The difficulty at this site is that it asks for two kinds of chemistry at once. The target offers exposed β-strands rich in nonpolar side chains, which reward a snug, greasy surface. Around them run loops and edges carrying charges, amides and bare backbone, which reward polar partners. A binder has to cover the first without burying the second unsatisfied. The target is an inclusion body protein from Flavobacterium, and the sequence shown may be one domain of it.

Target: METPLSVTQQVIYEILIVIDTNSIKNKWLMNDINEPIKIDKENWFTIYRKNNEDNSVHEISIDSKRNDKIIISGISIDGGSSDSIILNKIQNYKSIKKNIVSFKPICESKNKIFNNEEEGNELSVSNEKQNFIWFESVISDFGKSKIKISFSLYYLNSDGNQQDLYGQFWFPLEIKFYKADK

The binder is a 70-residue helical miniprotein, and its starting version had no confidently predicted placement on the target.

Starting binder: TLYEYYRALRSSISSKVKEELVKIILEELEKLYESGDSQALVAIKIAKKSGYKGNSDSFLRAFRIYLFNR

Computed backbone of the complex, before any changes:
Amino acid sequence: METPLSVTQQVIYEILIVIDTNSIKNKWLMNDINEPIKIDKENWFTIYRKNNEDNSVHEISIDSKRNDKIIISGISIDGGSSDSIILNKIQNYKSIKKNIVSFKPICESKNKIFNNEEEGNELSVSNEKQNFIWFESVISDFGKSKIKISFSLYYLNSDGNQQDLYGQFWFPLEIKFYKADK
Amino acid sequence: TLYEYYRALRSSISSKVKEELVKIILEELEKLYESGDSQALVAIKIAKKSGYKGNSDSFLRAFRIYLFNR
């Protein structure tokens, strides 16, 4: 006899890393070397789903179930108008319990509609492909997960026609996974 | 109302309309920050730096995440 099973819908927790790229550039010189520079808490922030009373922007606390999903993506606080960042790698960093998450990169190309202003006060609309890069993991267990997030910082050159590599940087992030009572 | 502003911002194609919406949202986020919501501060920072000149993609993404559970 086939019994209909209630399919438990996977919950997806999205975390947005916001990098204050100007604060980084004010503190460190350009580098394009192989050794990323560790940044400080003043240089990065998080926005994420609040499903408990945690209000921190530097630590994350999530009430979840096993097999829920977590997604991490990042932006420059300057929105890509002059600076941008690309997350390069997310890896375990000094976690006692190592099998809570395993992040992998995802890259998708999607069309976006842009408003382009032209001289003469005409508005135009364009449809352009844009790559979306994020990291995702299944939540396999509960506890503290400490991860290292590495990224590249790009800046708009003085001519305003291309973005060049400023440097590579990293920071640690702690995510606490609690078991949801539901 | 913040959800209604989000939907209006998402659907607008005019950079001038987007800029005015971001200014309105900024006022509401500042009230939320003053009431103790520290994550509103991050959205405020983005709104001030990147979101009002008709290129609101970074703010829209941050604001959506701030507003919604998924």

Nothing here was measured in a lab: the structures are computed, and each effect was called from a prediction model's own score for the interface.

### A43L+S58N

The first design changed two helical positions, A43 in the third helix and S58 in the fourth. With no reliable pose for the starting binder, the old contacts of both are unknown.

The predicted outcome of A43L+S58N for engagement of the target was a large improvement, and both mutations were carried forward. In the new model, L43 packed against the target's I47. N58 lay against I75 and G79, and its side chain hydrogen-bonded to the backbone of S76. A likely reason is that leucine gave the nonpolar strand more surface to bury than alanine could, though the two mutations were not separated.

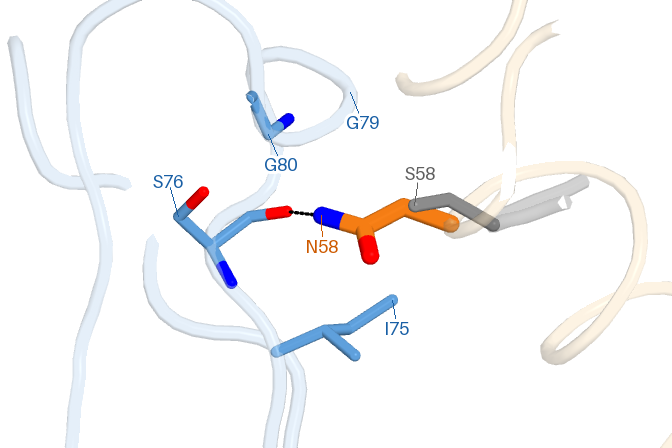
Close-up of S58N, with the old side chain in gray, the new one in orange and the target's I75, S76, G79 and G80 in blue. The close-ups each come from a single predicted structure, whose polar contacts are dashed; some don't hold up in repeat predictions, and the text doesn't count them.

### S38A+I65V

S38, at the start of the third helix, lightly touched the target's N55 and V57. I65, in the fourth helix, packed on E14, L16 and I47.

The binder carrying S38A+I65V was likely tighter than the incumbent, by the model's estimate, and it became the new incumbent. Yet A38 and V65 kept the same target neighbors as their predecessors. Elsewhere, the binder's D37 gained a salt bridge with K50, while K49 lost its packing on D78. These contacts don't clearly explain the gain.

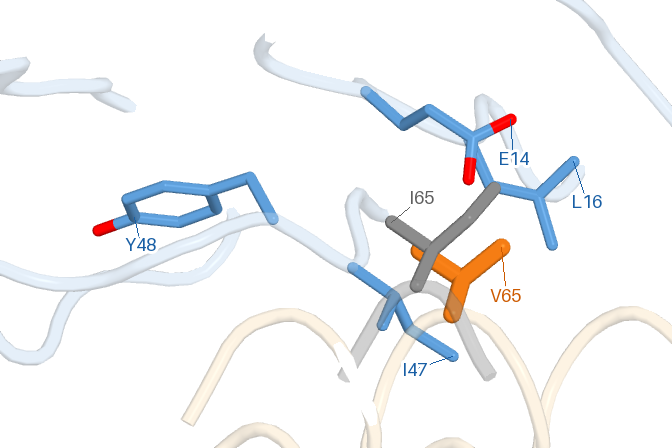
Close-up of I65V, with the target's E14, L16, I47 and Y48.

### D37L+A38R

These neighbors sit where a loop leads into the third helix. D37 held the salt bridge with the target's K50, and A38 lightly touched N55 and V57.

In comparison to the incumbent, the binder carrying D37L+A38R showed a predicted loss of affinity for the target, so it was set aside. L37 made only slight contact with D54, and R38 brushed N55, S56 and V57. Q39 did pick up packing on N55 and a side-chain hydrogen bond to the backbone of S56, without rescuing the design. Perhaps leucine simply had nothing polar to offer this polar stretch, but the pair can't be untangled.

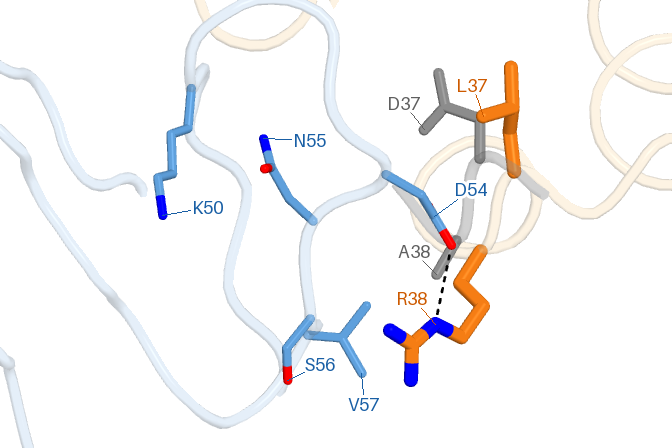
Close-up of D37L and A38R, with the target's K50, D54, N55, S56 and V57.

### V65R+R70V

V65 packed on the target's E14, L16 and I47. R70, the binder's last residue, had no lasting contact.

I'd call V65R+R70V neutral for binding the target, as predicted, and the incumbent stayed. R65 kept all three neighbors, adding a salt bridge with E14 and a backbone-to-backbone hydrogen bond with R49. V70 lightly touched I12 and E14, and the backbone of A38 hydrogen-bonded to N55. Against that, D37 lost its salt bridge with K50 and Q39 its packing on Y48. Arginine probably coped here because its long chain can lie on nonpolar neighbors while its charge meets E14.

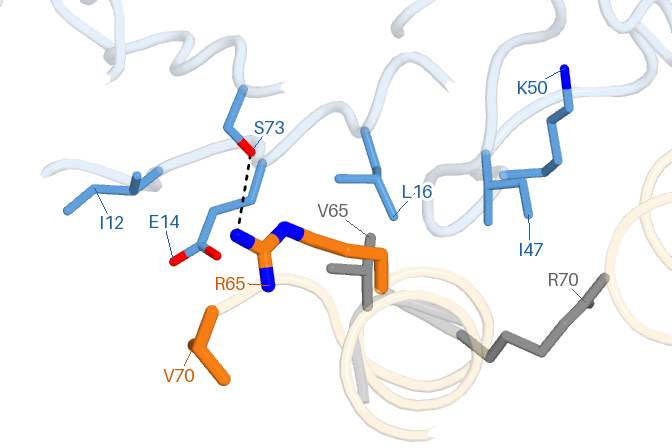
Close-up of V65R and R70V, with the target's I12, E14, L16, I47, K50 and S73.

### G36L+L43Y

G36, in the loop before the third helix, made slight contact with the target's N55. L43, one of the residues brought in by the first design, packed on I47.

The predicted outcome of G36L+L43Y for engagement of the target was a large loss, and neither mutation was kept. The model no longer placed the binder with confidence, so there are no new contacts to read. Both replacements are bulkier than what they replaced, and crowding is a reasonable suspicion, though which one did the harm is unknown.

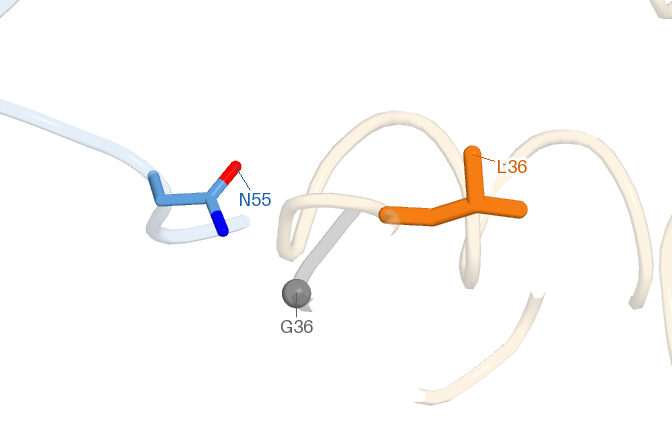
Close-up of G36L, laid onto the earlier design's pose, with the target's N55.

### I46W+S56Q

I46, in the third helix, packed on the target's V18 and I77. S56, in the loop before the fourth helix, used its side chain to hydrogen-bond to the backbone of G79.

The binder carrying I46W+S56Q was likely much looser than the incumbent, according to the prediction, and was dropped. W46 actually touched more, reaching V18, I75, S76 and I77, but Q56 held nothing steadily. K45 and K49 both came off I77, and R64 lost a salt bridge with E14. New contacts from A38 to N55 and a salt bridge from K49 to D20 did not make up for it. Tryptophan's bulk may have pushed neighboring side chains off the strand, with the lost S56 hydrogen bond a possible second cost.

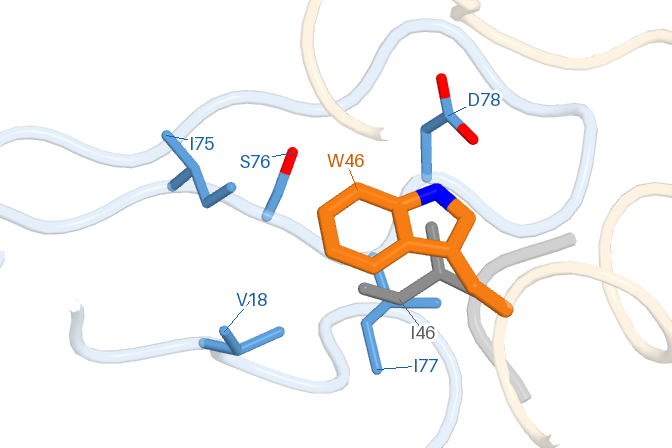
Close-up of I46W, with the target's V18, I75, S76, I77 and D78.

### I46M+R70N

The same isoleucine, still packed on the target's V18 and I77, was changed again, this time to methionine. R70 at the chain's end still lacked a steady partner.

In comparison to the incumbent, the binder carrying I46M+R70N showed no predicted change in affinity for the target, so the incumbent stood. M46 packed on the same two residues, and N70 found no partner. Methionine is nonpolar and close to isoleucine in size, which probably explains the easy swap.

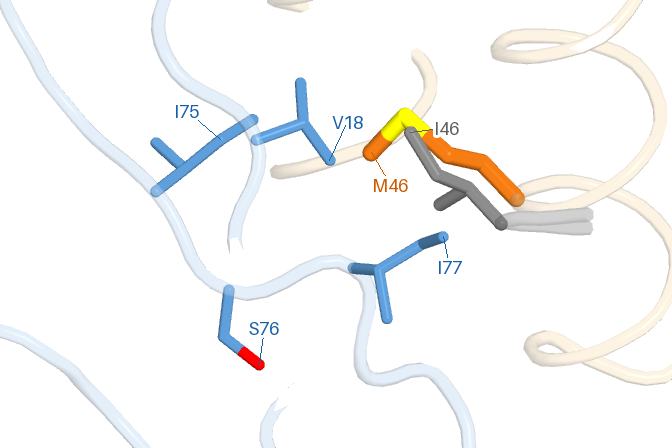
Close-up of I46M, with the target's V18, I75, S76 and I77.

### Q39V+V42F

Both residues lie on the target-facing side of the third helix. Q39 packed on I47 and Y48, and its side chain hydrogen-bonded to the backbone of Y48. V42 packed on V18, F45 and I47.

I'd call Q39V+V42F neutral for binding the target, on the model's evidence, and it was not adopted. V39 moved its packing to K50, while F42 sat on F45 and V57. I46, R61 and R70 gained packing on F45, L16 and I12 respectively, but D37 lost its salt bridge with K50 and N69 its packing on R49. Phenylalanine suits a nonpolar patch, so its new contacts may have offset what was lost.

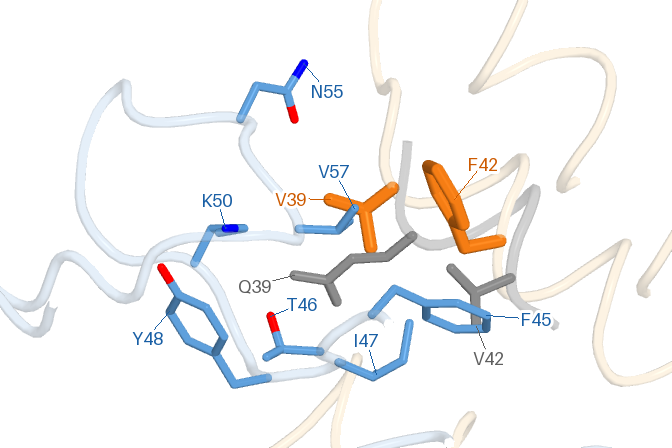
Close-up of Q39V and V42F, with the target's F45, T46, I47, Y48, K50, N55 and V57.

### K53R+N69G

K53 sat in a loop without a steady target contact. N69, just past the fourth helix, hydrogen-bonded through its side chain to the backbone of E14 and packed on R49.

The predicted outcome of K53R+N69G for engagement of the target was an improvement, and both mutations entered the new incumbent. R53 still touched nothing steadily. G69 replaced the side-chain hydrogen bond with a backbone-to-backbone one to the same residue, E14. K49 packed on D78, the backbone of A38 hydrogen-bonded to N55, and R61 took over from R64 the salt bridge with E14. Having no side chain, glycine may have let the two backbones meet directly, but K53R was never tested apart from it.

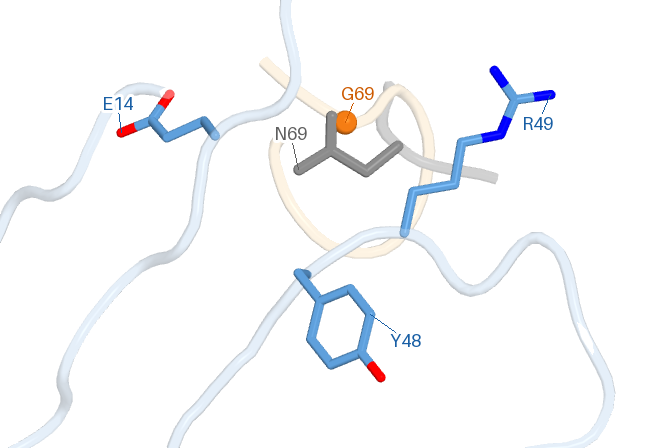
Close-up of N69G, with the target's E14, Y48 and R49.

### I13R+K49R

I13, in a loop, was away from the target. K49, in the third helix, packed on I77 and D78.

The binder carrying I13R+K49R was likely on par with the incumbent, as modelled, and the incumbent remained. R13 also stayed clear of the target. R49 kept its packing and formed salt bridges with D20 and D78, and I46 regained I77. Since lysine was already positively charged, arginine probably changed the chemistry too little to matter.

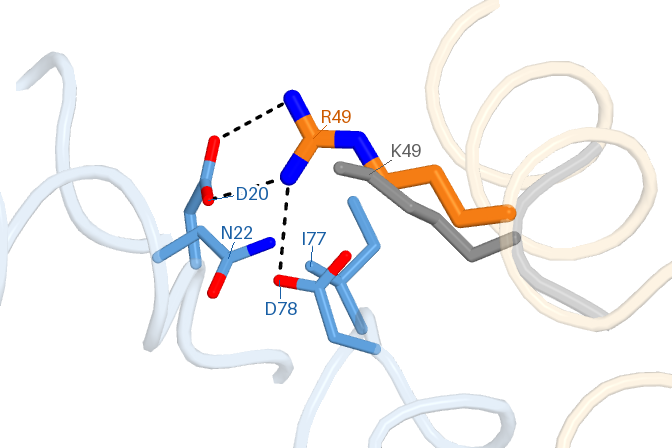
Close-up of K49R, with the target's D20, N22, I77 and D78.

### E27A+N55D

E27, in the second helix, and N55, in the loop before the fourth, both lacked steady target contact. This N55 is the binder's, not the target residue of the same number.

In comparison to the incumbent, the binder carrying E27A+N55D showed no predicted change in affinity for the target and was not carried forward. A27 and D55 also made no steady contact, which fits the flat result.

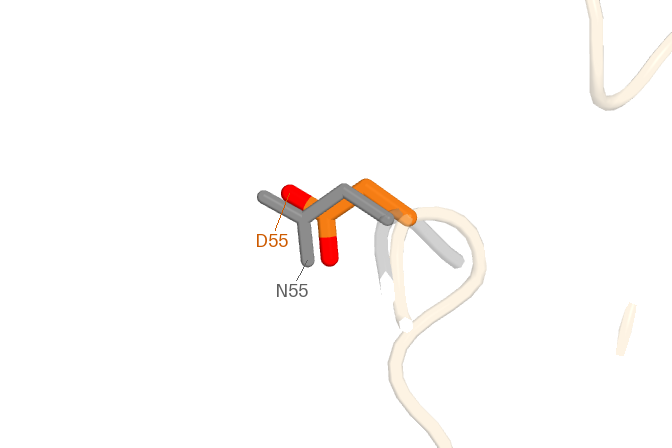
Close-up of N55D, where no target residue is close enough to be drawn.

### N55D+F68L

The binder's N55D returned with a new companion. F68, near the end of the fourth helix, made slight contact with the target's R49.

I'd call N55D+F68L neutral for binding the target, again as a prediction, and the incumbent held. D55 remained without a partner and L68 touched R49 as lightly as before, while R64 gained a salt bridge with E14. With so little contact at either position, there was probably little to win or lose.

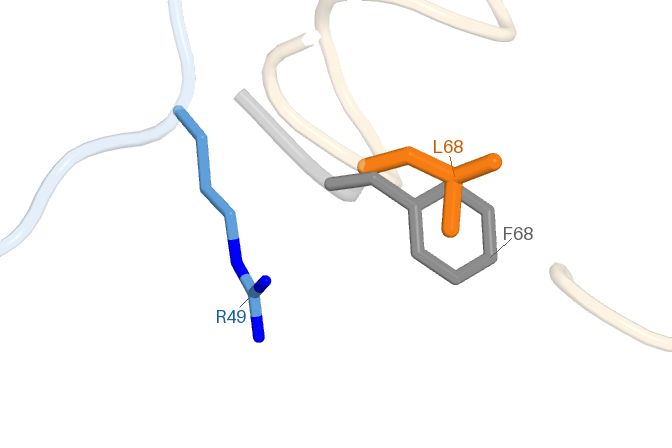
Close-up of F68L, with the target's R49.

### S14D+I46M

S14, in an early loop, had no steady target contact. I46, which packed on V18 in this incumbent, was changed to methionine once more.

The predicted outcome of S14D+I46M for engagement of the target was no change, and neither mutation was kept. D14 found no partner. M46 packed on V18 and I77, and R61 gained packing on L16, while V42 lost V57. As before, one nonpolar side chain of similar size seemed able to stand in for the other.

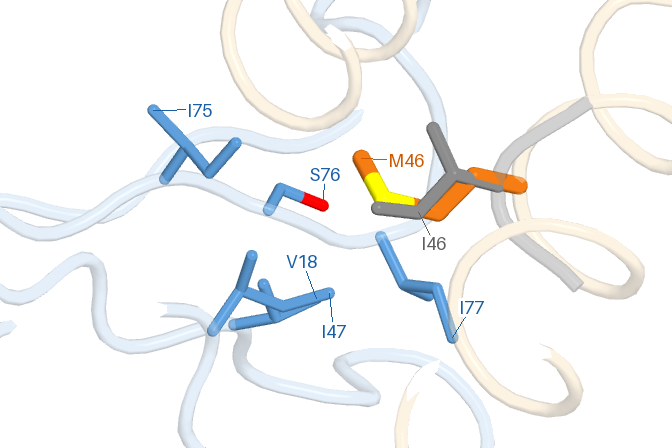
Close-up of I46M, with the target's V18, I47, I75, S76 and I77.

### K45Y+A62N

K45, in the third helix, packed on the target's I77. A62, in the fourth, lay lightly against L16 and I47.

The binder carrying K45Y+A62N was likely much looser than the incumbent, by prediction, and was rejected. No confident placement survived, so the new contacts can't be described. One possible reason is that A62N set a polar amide beside two nonpolar residues, but K45Y could equally be to blame.

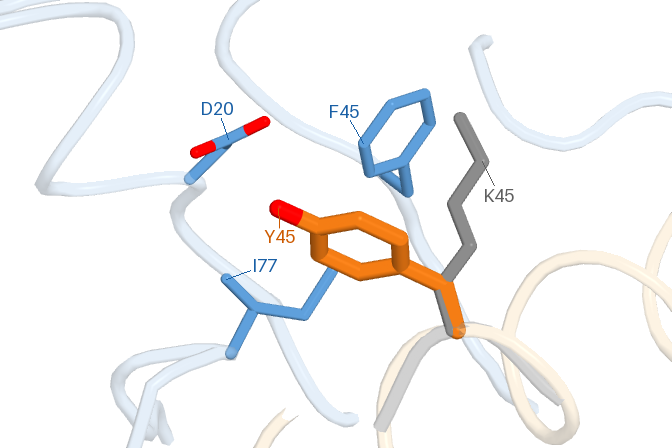
Close-up of K45Y, laid onto the earlier design's pose, with the target's D20, F45 and I77.

### D37E+Q39A

D37 now only grazed the target's N55. Q39 packed on I47 and Y48, with its side chain hydrogen-bonded to the backbone of Y48.

In comparison to the incumbent, the binder carrying D37E+Q39A showed no predicted change in affinity for the target, and the incumbent stayed. E37 lightly touched K50 and N55, and A39 made slight contact with I47 and V57. The glutamine's hydrogen bond was gone at no visible cost, which suggests it contributed little on balance.

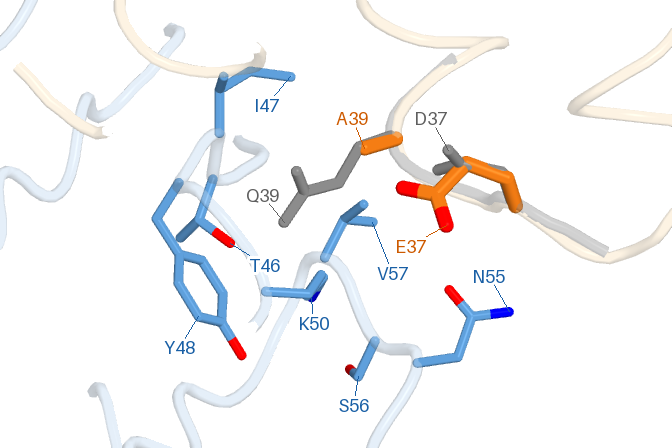
Close-up of Q39A and D37E, with the target's T46, I47, Y48, K50, N55, S56 and V57.

### L67P+R70I

L67, in the last stretch of the fourth helix, lightly touched the target's R49. R70 packed on I12.

I'd call L67P+R70I a clear loser for binding the target, with a large predicted drop, and it was discarded. P67 packed on R49, but I70 held nothing steadily. The salt bridge from R61 to E14 disappeared, as did the backbone hydrogen bond from G69 to E14 and the packing of Q39 on Y48. I46 regained I77 and R64 a salt bridge with E14, which was not enough. Proline tends to disrupt helices, so it may well have disturbed this end of the binder.

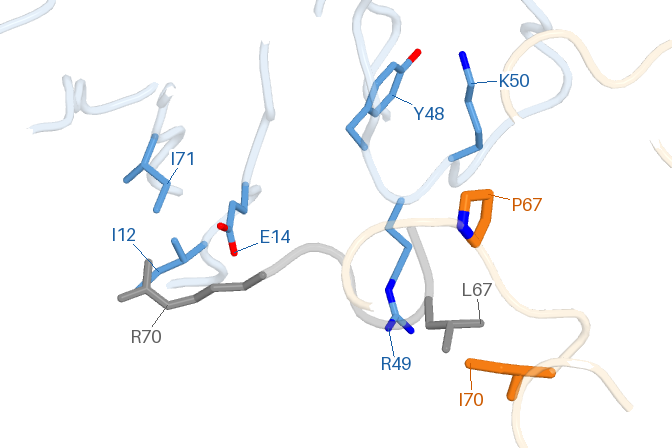
Close-up of L67P and R70I, with the target's I12, E14, Y48, R49, K50 and I71.

### The final design

The best design was the one reached with K53R+N69G. It carries S38A, A43L, K53R, S58N, I65V and N69G, and was predicted to bind far better than the starting binder.

Final binder: TLYEYYRALRSSISSKVKEELVKIILEELEKLYESGDAQALVLIKIAKKSGYRGNSDNFLRAFRVYLFGR

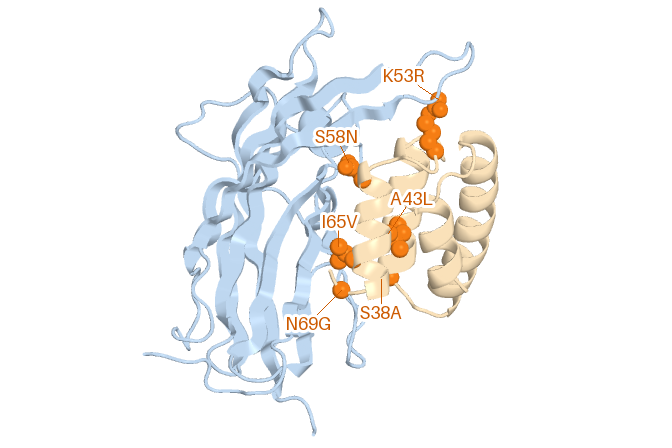
The whole final complex, with the target in pale blue, the binder in pale orange and the side chains that differ from the start as orange spheres.

### What this target wants from a binder

The predictions favor a third helix with a nonpolar face of moderate size. V42, L43 and I46 cover V18, F45, I47 and V57 on the target. Methionine served as well as isoleucine at 46, and phenylalanine was tolerated at 42. Tryptophan at 46 and tyrosine at 43 each appeared in a design that fell sharply, though always with a partner mutation that may share the blame.

Around that core, the predictions favor polar and charged side chains. K45 and K49 lie along I77, with K49 also near D78, where arginine did equally well. R61 pairs with E14, D57 with K112, and N58 reaches the backbone of S76. At 65, either valine or arginine worked beside E14. Q39 looks replaceable. An acid at 37 seems a sensible default near K50, since the one design that removed it got worse, although A38R came with it.

The binder's backbone matters too. G36 and A38 hydrogen-bond through it to N55, and G69 to E14, so small residues there are the safer choice. The predictions advise against proline near the end of the fourth helix, and urge caution with a polar residue at 62 or tyrosine at 45, which failed together and were never tested apart.